# Reading a nanobody interface with a PepSY domain protein

The target, a PepSY domain-containing protein from Alphaproteobacteria: MKTPLIIATLIATFAPAAAFATDDCPSVPRDQWLSVAAITAKAEKLGYKVRKVEVDDGCLEAYATDKAGKRVEIYFHPGTGNVVKVKADD

The starting nanobody (VHH): QVKLEESGGGLVQAGGSLRLSCAASGRTDSILHMGWFRQTPGKERELVAAINVGINKTHYADSVKGRFTISRDNAKSTVYLQMNSLKPEDTAVYYCAARLIVPEYDYWGPGTQVTVSS

This is the structural model for those sequences.
Amino acid sequence: MKTPLIIATLIATFAPAAAFATDDCPSVPRDQWLSVAAITAKAEKLGYKVRKVEVDDGCLEAYATDKAGKRVEIYFHPGTGNVVKVKADD
Amino acid sequence: QVKLEESGGGLVQAGGSLRLSCAASGRTDSILHMGWFRQTPGKERELVAAINVGINKTHYADSVKGRFTISRDNAKSTVYLQMNSLKPEDTAVYYCAARLIVPEYDYWGPGTQVTVSS
């Protein structure tokens, strides 16, 4: 006579994560834009390895890899070089 | 790694004011967003107010616009939530949150209780 083993399955309920709002890229005149080299340097100072930089929707978009090897797209304000948003690069 | 620590919660009568503080420590130079979320029992956390650090743009939930103000002290990596004209429905646990430039990590504080009595 053995007590039956009760397997308590812990069901993780995934509520939708609360999220910060995403911001749109700005409208900055092209003569005020930073260079690709300047944006690359800023991304590298943040600890990213940059593959390329492109113009996308009013931002300078860096395709980069973090220290963990995860690929990201970093959208920079083209006038100031501050980060606007970051997306996972699937 | 970022650590967030809230302060300023408590009990207040309707119509009163509170100011919440959130101090960030660790790798604060990589923060993209900082802000405040709140949660009542049985409900999901909801955004209250946030600031995009890179462009100094603020966002507010409609329910708090005109009553709450988020601000930031760059020198201390600290954000504040000034809560005026408080209502009983503002009663919740308020969480400081930060999103780093790596989008898979959001950091959360332990939360601070705000209770607004009628």

The site combined a target loop, running from Ala18 to Asp23, with a neighboring patch that included Leu46, Tyr48, Lys70 and Asn82 through Val86. The nanobody approached it with all three CDRs and part of its framework. Numbering is sequential along each chain and follows no antibody scheme.

Every structure and effect here was computed, and none rests on a binding measurement. Each variant was built from, and compared with, the best design so far.

## The CDR loops and their surroundings

R27S/L32E changed two CDR1 residues: Arg27, which had no lasting contact with the target, and Leu32, which rested on the target's Val83. The pair was predicted to impair binding severely, and no reliable complex emerged. A carboxylate is a poor partner for valine, though the loss of Arg27 could also have mattered.

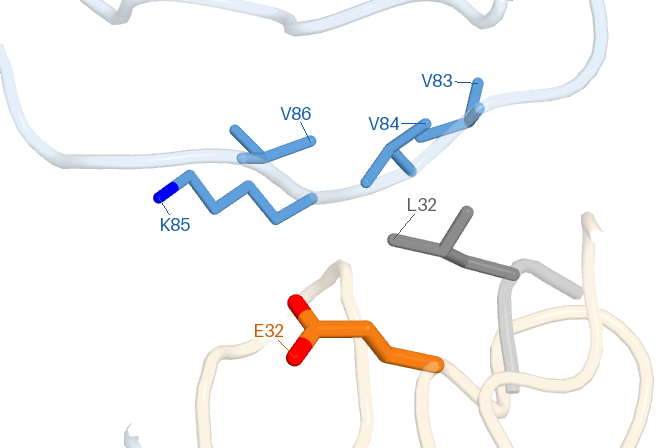
L32E beside target Val83 to Val86, with the old side chain in gray, the new one in orange and target residues in blue. The close-ups each come from a single predicted structure, whose polar contacts are dashed; some don't hold up in repeat predictions, and the text doesn't count them.

G54K added a long side chain to CDR2, where Gly54 hydrogen-bonded through its backbone to the target's Asn82. It was computed to be strongly unfavorable. The binding mode became uncertain, so there were no dependable contacts to explain why.

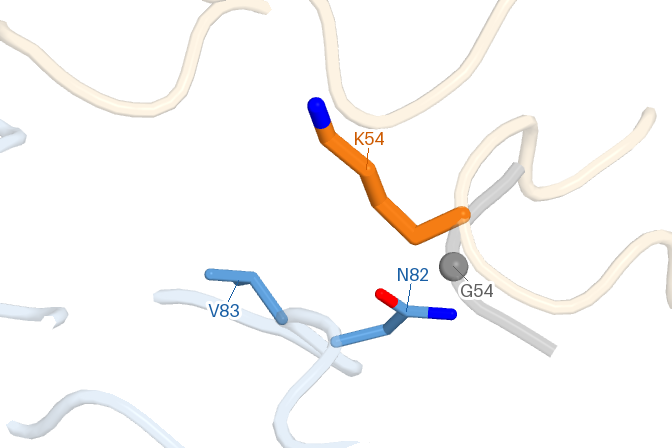
G54K near target Asn82 and Val83.

R99K shortened a CDR3 side chain that lay against the target's Phe20, while keeping its charge. This was predicted to impair binding. Lys99 made no persistent contact and the nanobody shifted: its Phe37 lost target Ala18, Ala19 and Phe20, while its His59 picked up Phe20 and the Ala19 backbone. Arginine's flat guanidinium group probably suited the aromatic ring in a way that charge alone could not.

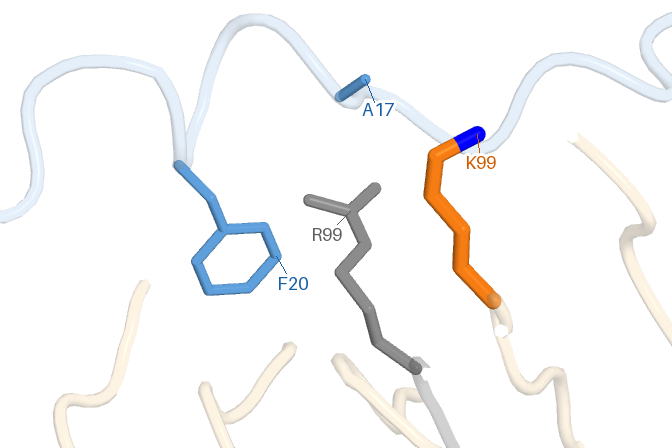
R99K with target Ala17 and Phe20.

R27E/G35P reversed the charge of the noncontacting Arg27 and replaced Gly35, which only grazed the target's Phe20. The result was computed to be unfavorable, and its placement on the target was unreliable. Proline may have distorted the strand or crowded Phe20, but the two mutations could not be separated.

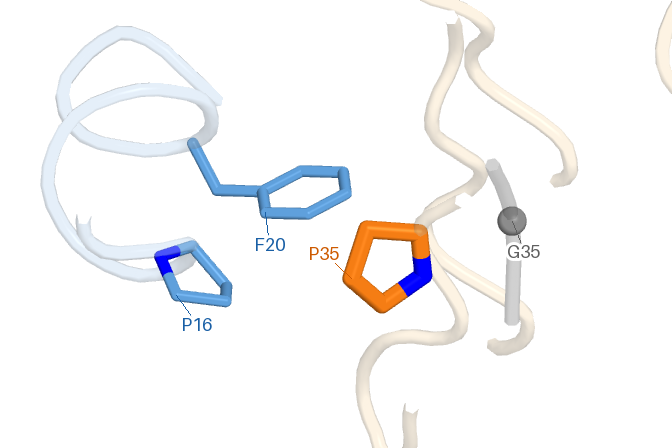
G35P near target Pro16 and Phe20.

L32D/N52V altered both Leu32, the partner of target Val83, and Asn52, which hydrogen-bonded to target Asp23 and the Val84 backbone. Predicted binding was badly impaired, with no well-defined complex. Either swap was a plausible cause, since one put charge at a nonpolar contact and the other removed a hydrogen-bonding amide.

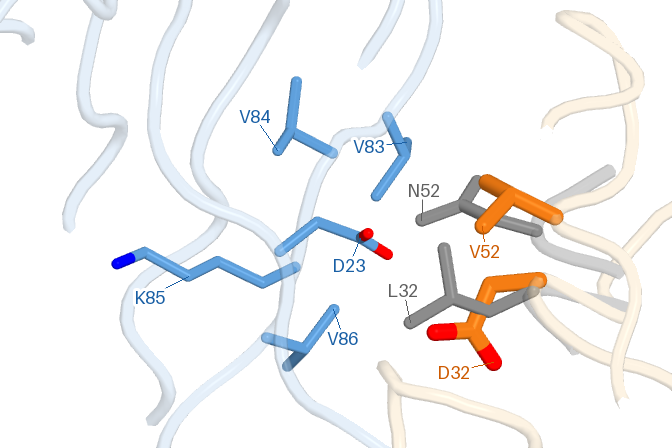
N52V and L32D laid onto the earlier design's pose, with target Asp23 and Val83 to Val86.

In D29F/R99V, Asp29 had no regular target partner, whereas Arg99 leaned on the target's Phe20. The combination was computed to be highly unfavorable and gave no trustworthy arrangement. Valine may have been too short to stand in for arginine, although Phe29 could have contributed.

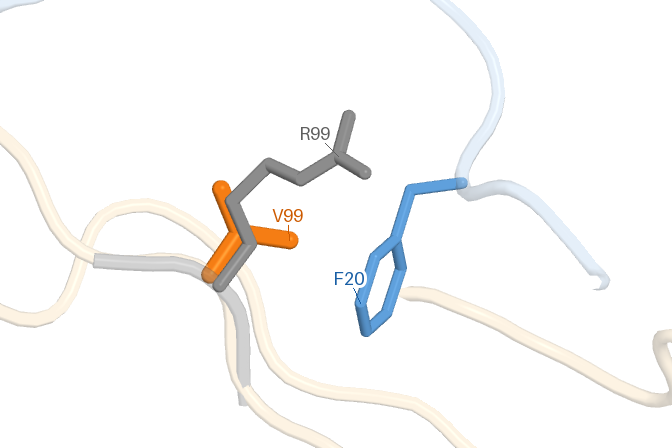
R99V laid onto the earlier design's pose, beside target Phe20.

D29M changed that same noncontacting aspartate on its own. It was predicted to impair binding sharply, leaving the complex unresolved. Target contacts did not explain this, but Asp29 may have helped shape CDR1 in a way that neither methionine nor phenylalanine could.

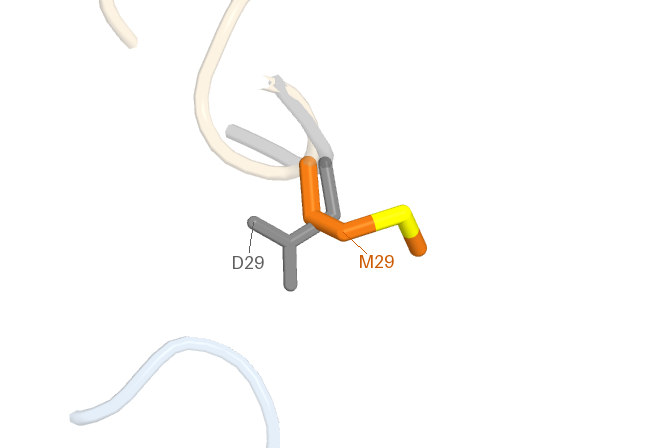
D29M laid onto the earlier design's pose, with no target residue close enough to draw.

## The target's strands and the adjoining loop

H59N/I101E touched both parts of the site. His59 met target Ala21 and hydrogen-bonded to Asp23, while Ile101 sat among target Leu46, Val83 and Val86. Together the mutations were computed to be very unfavorable, and no convincing complex formed. Burying glutamate among nonpolar side chains would be costly, and Asn59 may also have fitted the loop poorly.

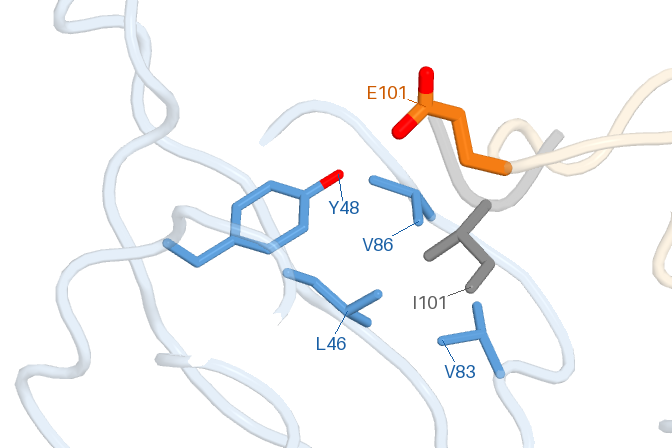
I101E among target Leu46, Tyr48, Val83 and Val86.

G54K/E104L combined lysine at Gly54, the backbone partner of target Asn82, with replacement of Glu104, which formed a salt bridge to target Lys70. This variant was predicted to improve binding and became the best design so far, carrying both mutations forward. Leu104 gave up the salt bridge and settled against target Val72, Val86, Lys87 and Ala88, while Lys54 kept the backbone bond. The nanobody also gained hydrogen bonds from His33 to target Asp23 and from the Ile101 backbone to target Tyr48.

Because G54K alone had fared poorly, E104L made the difference, at least with Lys54 present. Covering a largely nonpolar surface was probably worth more than the ion pair. E104L was never tried alone, so the value of Lys54 remained unknown.

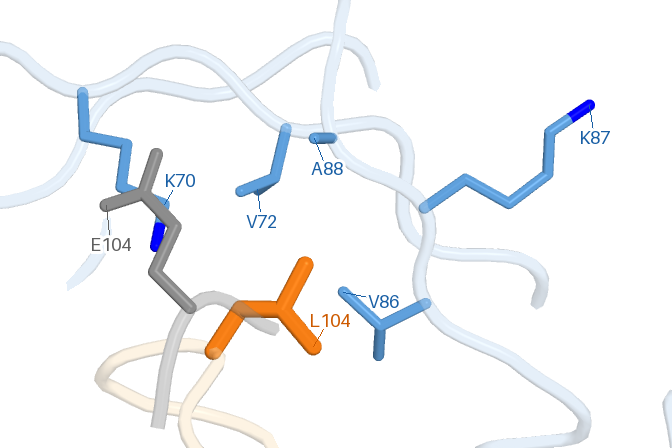
E104L, with the old binder laid onto the new pose, beside target Lys70, Val72, Val86, Lys87 and Ala88.

L32R/P103S replaced Leu32, now touching target Val83 and Lys85, and Pro103, which brushed target Tyr48 and Asp66. A large impairment of binding was predicted, with no dependable docking. Arginine may have sat badly against a valine and a like-charged lysine, or serine may have loosened CDR3.

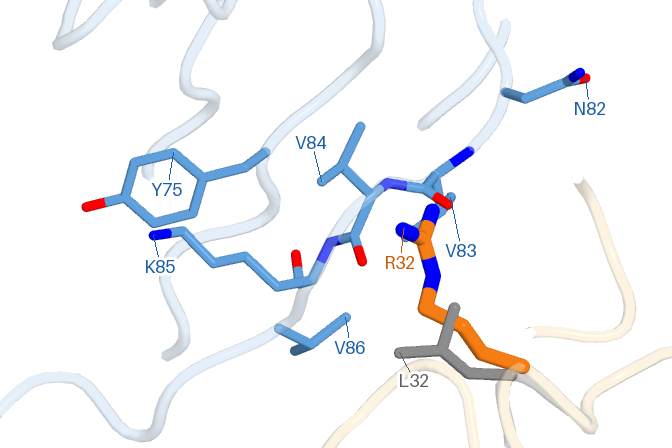
L32R laid onto the earlier design's pose, near target Tyr75 and Asn82 to Val86.

L104F enlarged the residue covering target Val72, Val86, Lys87 and Ala88. The change was computed to be unfavorable. Phe104 kept those partners, reached Lys70 and made a backbone hydrogen bond to Tyr48. Across the interface, Leu32 gained target Val84, but His33 and Asn52 traded target Asp23 for Asp24. The bulkier ring seemed to gain local contact at the cost of alignment with the loop.

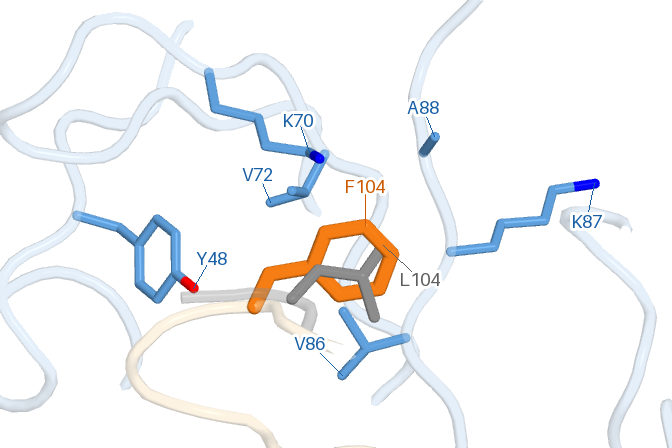
L104F with target Tyr48, Lys70, Val72, Val86, Lys87 and Ala88.

## Around Phe20 and Asp23

L32N/H33T changed adjacent residues: Leu32, against target Val83 and Lys85, and His33, which touched target Phe20 and hydrogen-bonded to Asp23. The pair was predicted to impair binding greatly, and its position on the target was uncertain. Lost nonpolar contact at position 32 was one possible reason, and a poor fit of the branched threonine was another.

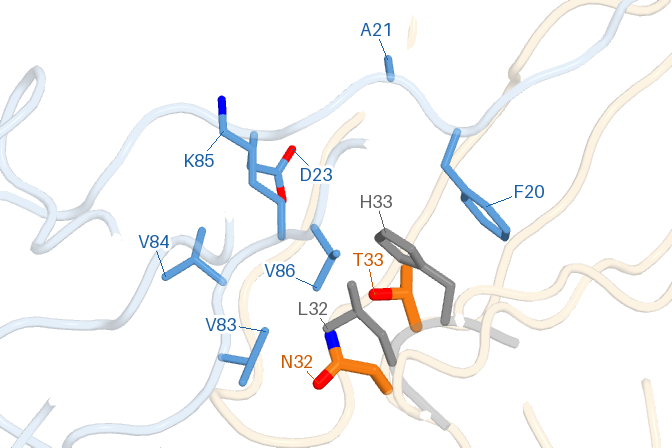
L32N and H33T with target Phe20, Ala21, Asp23 and Val83 to Val86.

M34V replaced a methionine that had only marginal contact with the target's Phe20. It was computed to be markedly unfavorable. Val34 was just as peripheral, but His59 lost its contact with target Ala21. That small change hardly explained the result. This residue usually points into the nanobody core, so valine may have weakened the support beneath the loops.

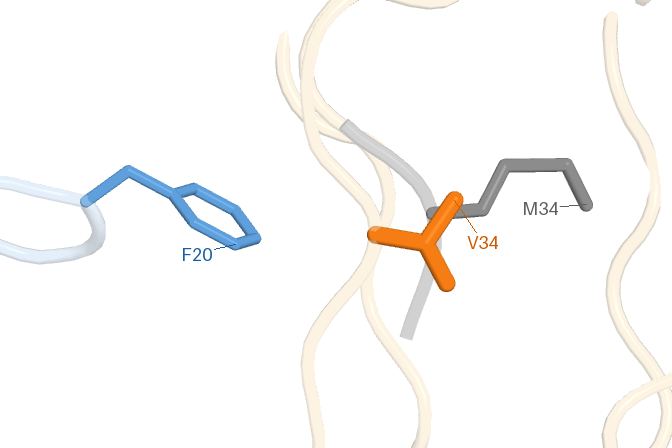
M34V near target Phe20.

H33N, on its own, put a smaller amide in place of the histidine that contacted target Phe20 and Asp23. Binding was predicted to improve, and this became the best design so far. Asn33 stayed against Phe20 but dropped the hydrogen bond to Asp23, which Asn52 and His59 still engaged. The contacts offered no clear reason for the gain, though a compact, planar side chain may have fitted better between these neighbors.

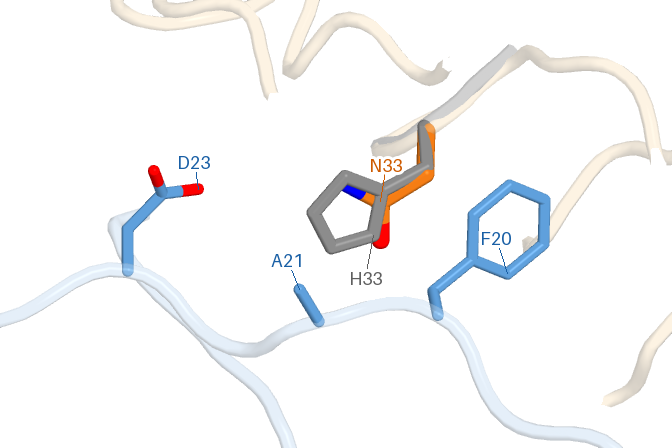
H33N with target Phe20, Ala21 and Asp23.

N52G removed the side chain of the residue that hydrogen-bonded to target Asp23 and the Val84 backbone. The computed effect was strongly unfavorable, and no credible complex remained. Together with the earlier variant containing Val52, this suggested that the asparagine tied the two parts of the site together.

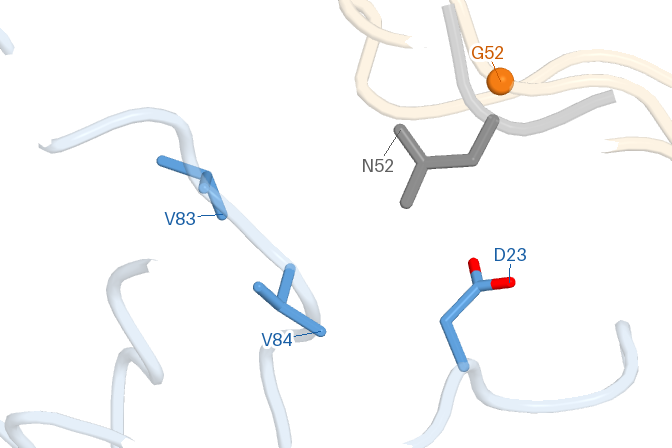
N52G laid onto the earlier design's pose, with target Asp23, Val83 and Val84.

A98I added bulk at Ala98, which only skimmed the target's Phe20. It was predicted to leave binding essentially unchanged and was not kept. Ile98 had similarly slight contact, so its extra carbons probably pointed away from the interface.

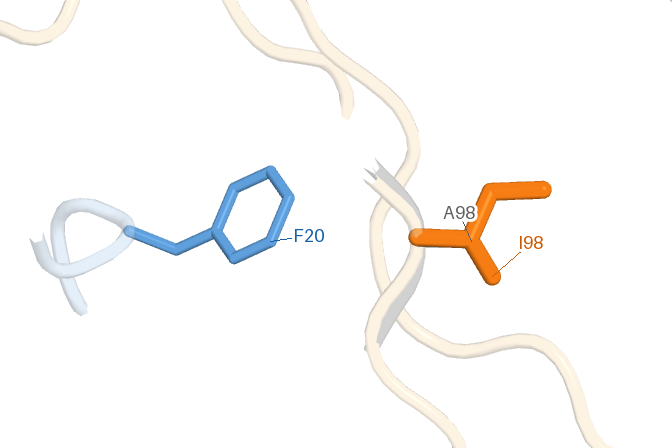
A98I near target Phe20.

## The interface as a whole

The best design overall carried H33N/G54K/E104L: QVKLEESGGGLVQAGGSLRLSCAASGRTDSILNMGWFRQTPGKERELVAAINVKINKTHYADSVKGRFTISRDNAKSTVYLQMNSLKPEDTAVYYCAARLIVPLYDYWGPGTQVTVSS

Its complex was modelled with confidence, and it was computed to be far more favorable than the starting design.

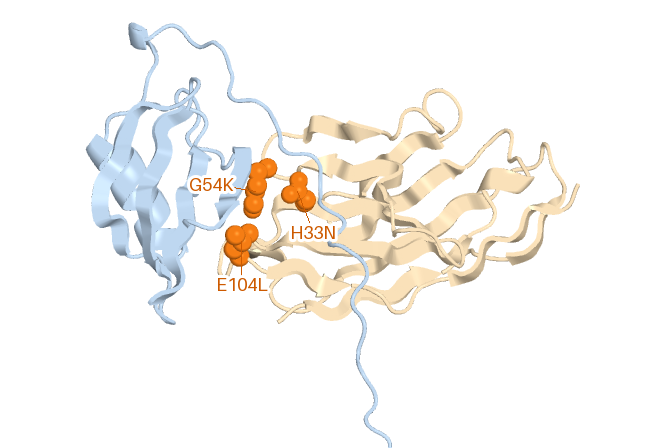
The final complex, with the target in pale blue, the nanobody in pale orange and side chains that differ from the start as orange spheres.

The predictions favored enclosing the target's Phe20 with the nanobody's Asn33, Phe37, Ala50, Ala97 and Arg99. Position 33 did better with asparagine than histidine, and position 99 with arginine than lysine. Target Asp23 was best served by hydrogen-bonding partners, namely His59 and Asn52, the latter also reaching the Val84 backbone.

On the neighboring patch, the models favored aliphatic side chains: Leu32 and Ile101 on target Val83, Val102 on Leu46 and Tyr48, and Leu104 across Val72 and Val86 to Ala88. At position 104, leucine was preferred to both a salt-bridging glutamate and a larger phenylalanine.

The predictions argued against removing the Asn52 amide, using Lys54 without Leu104, or replacing Asp29 with a hydrophobic residue or Met34 with valine, even though those two scarcely met the target. Polar or charged residues at positions 32 and 101 also looked worth avoiding, although that evidence came only from paired mutations.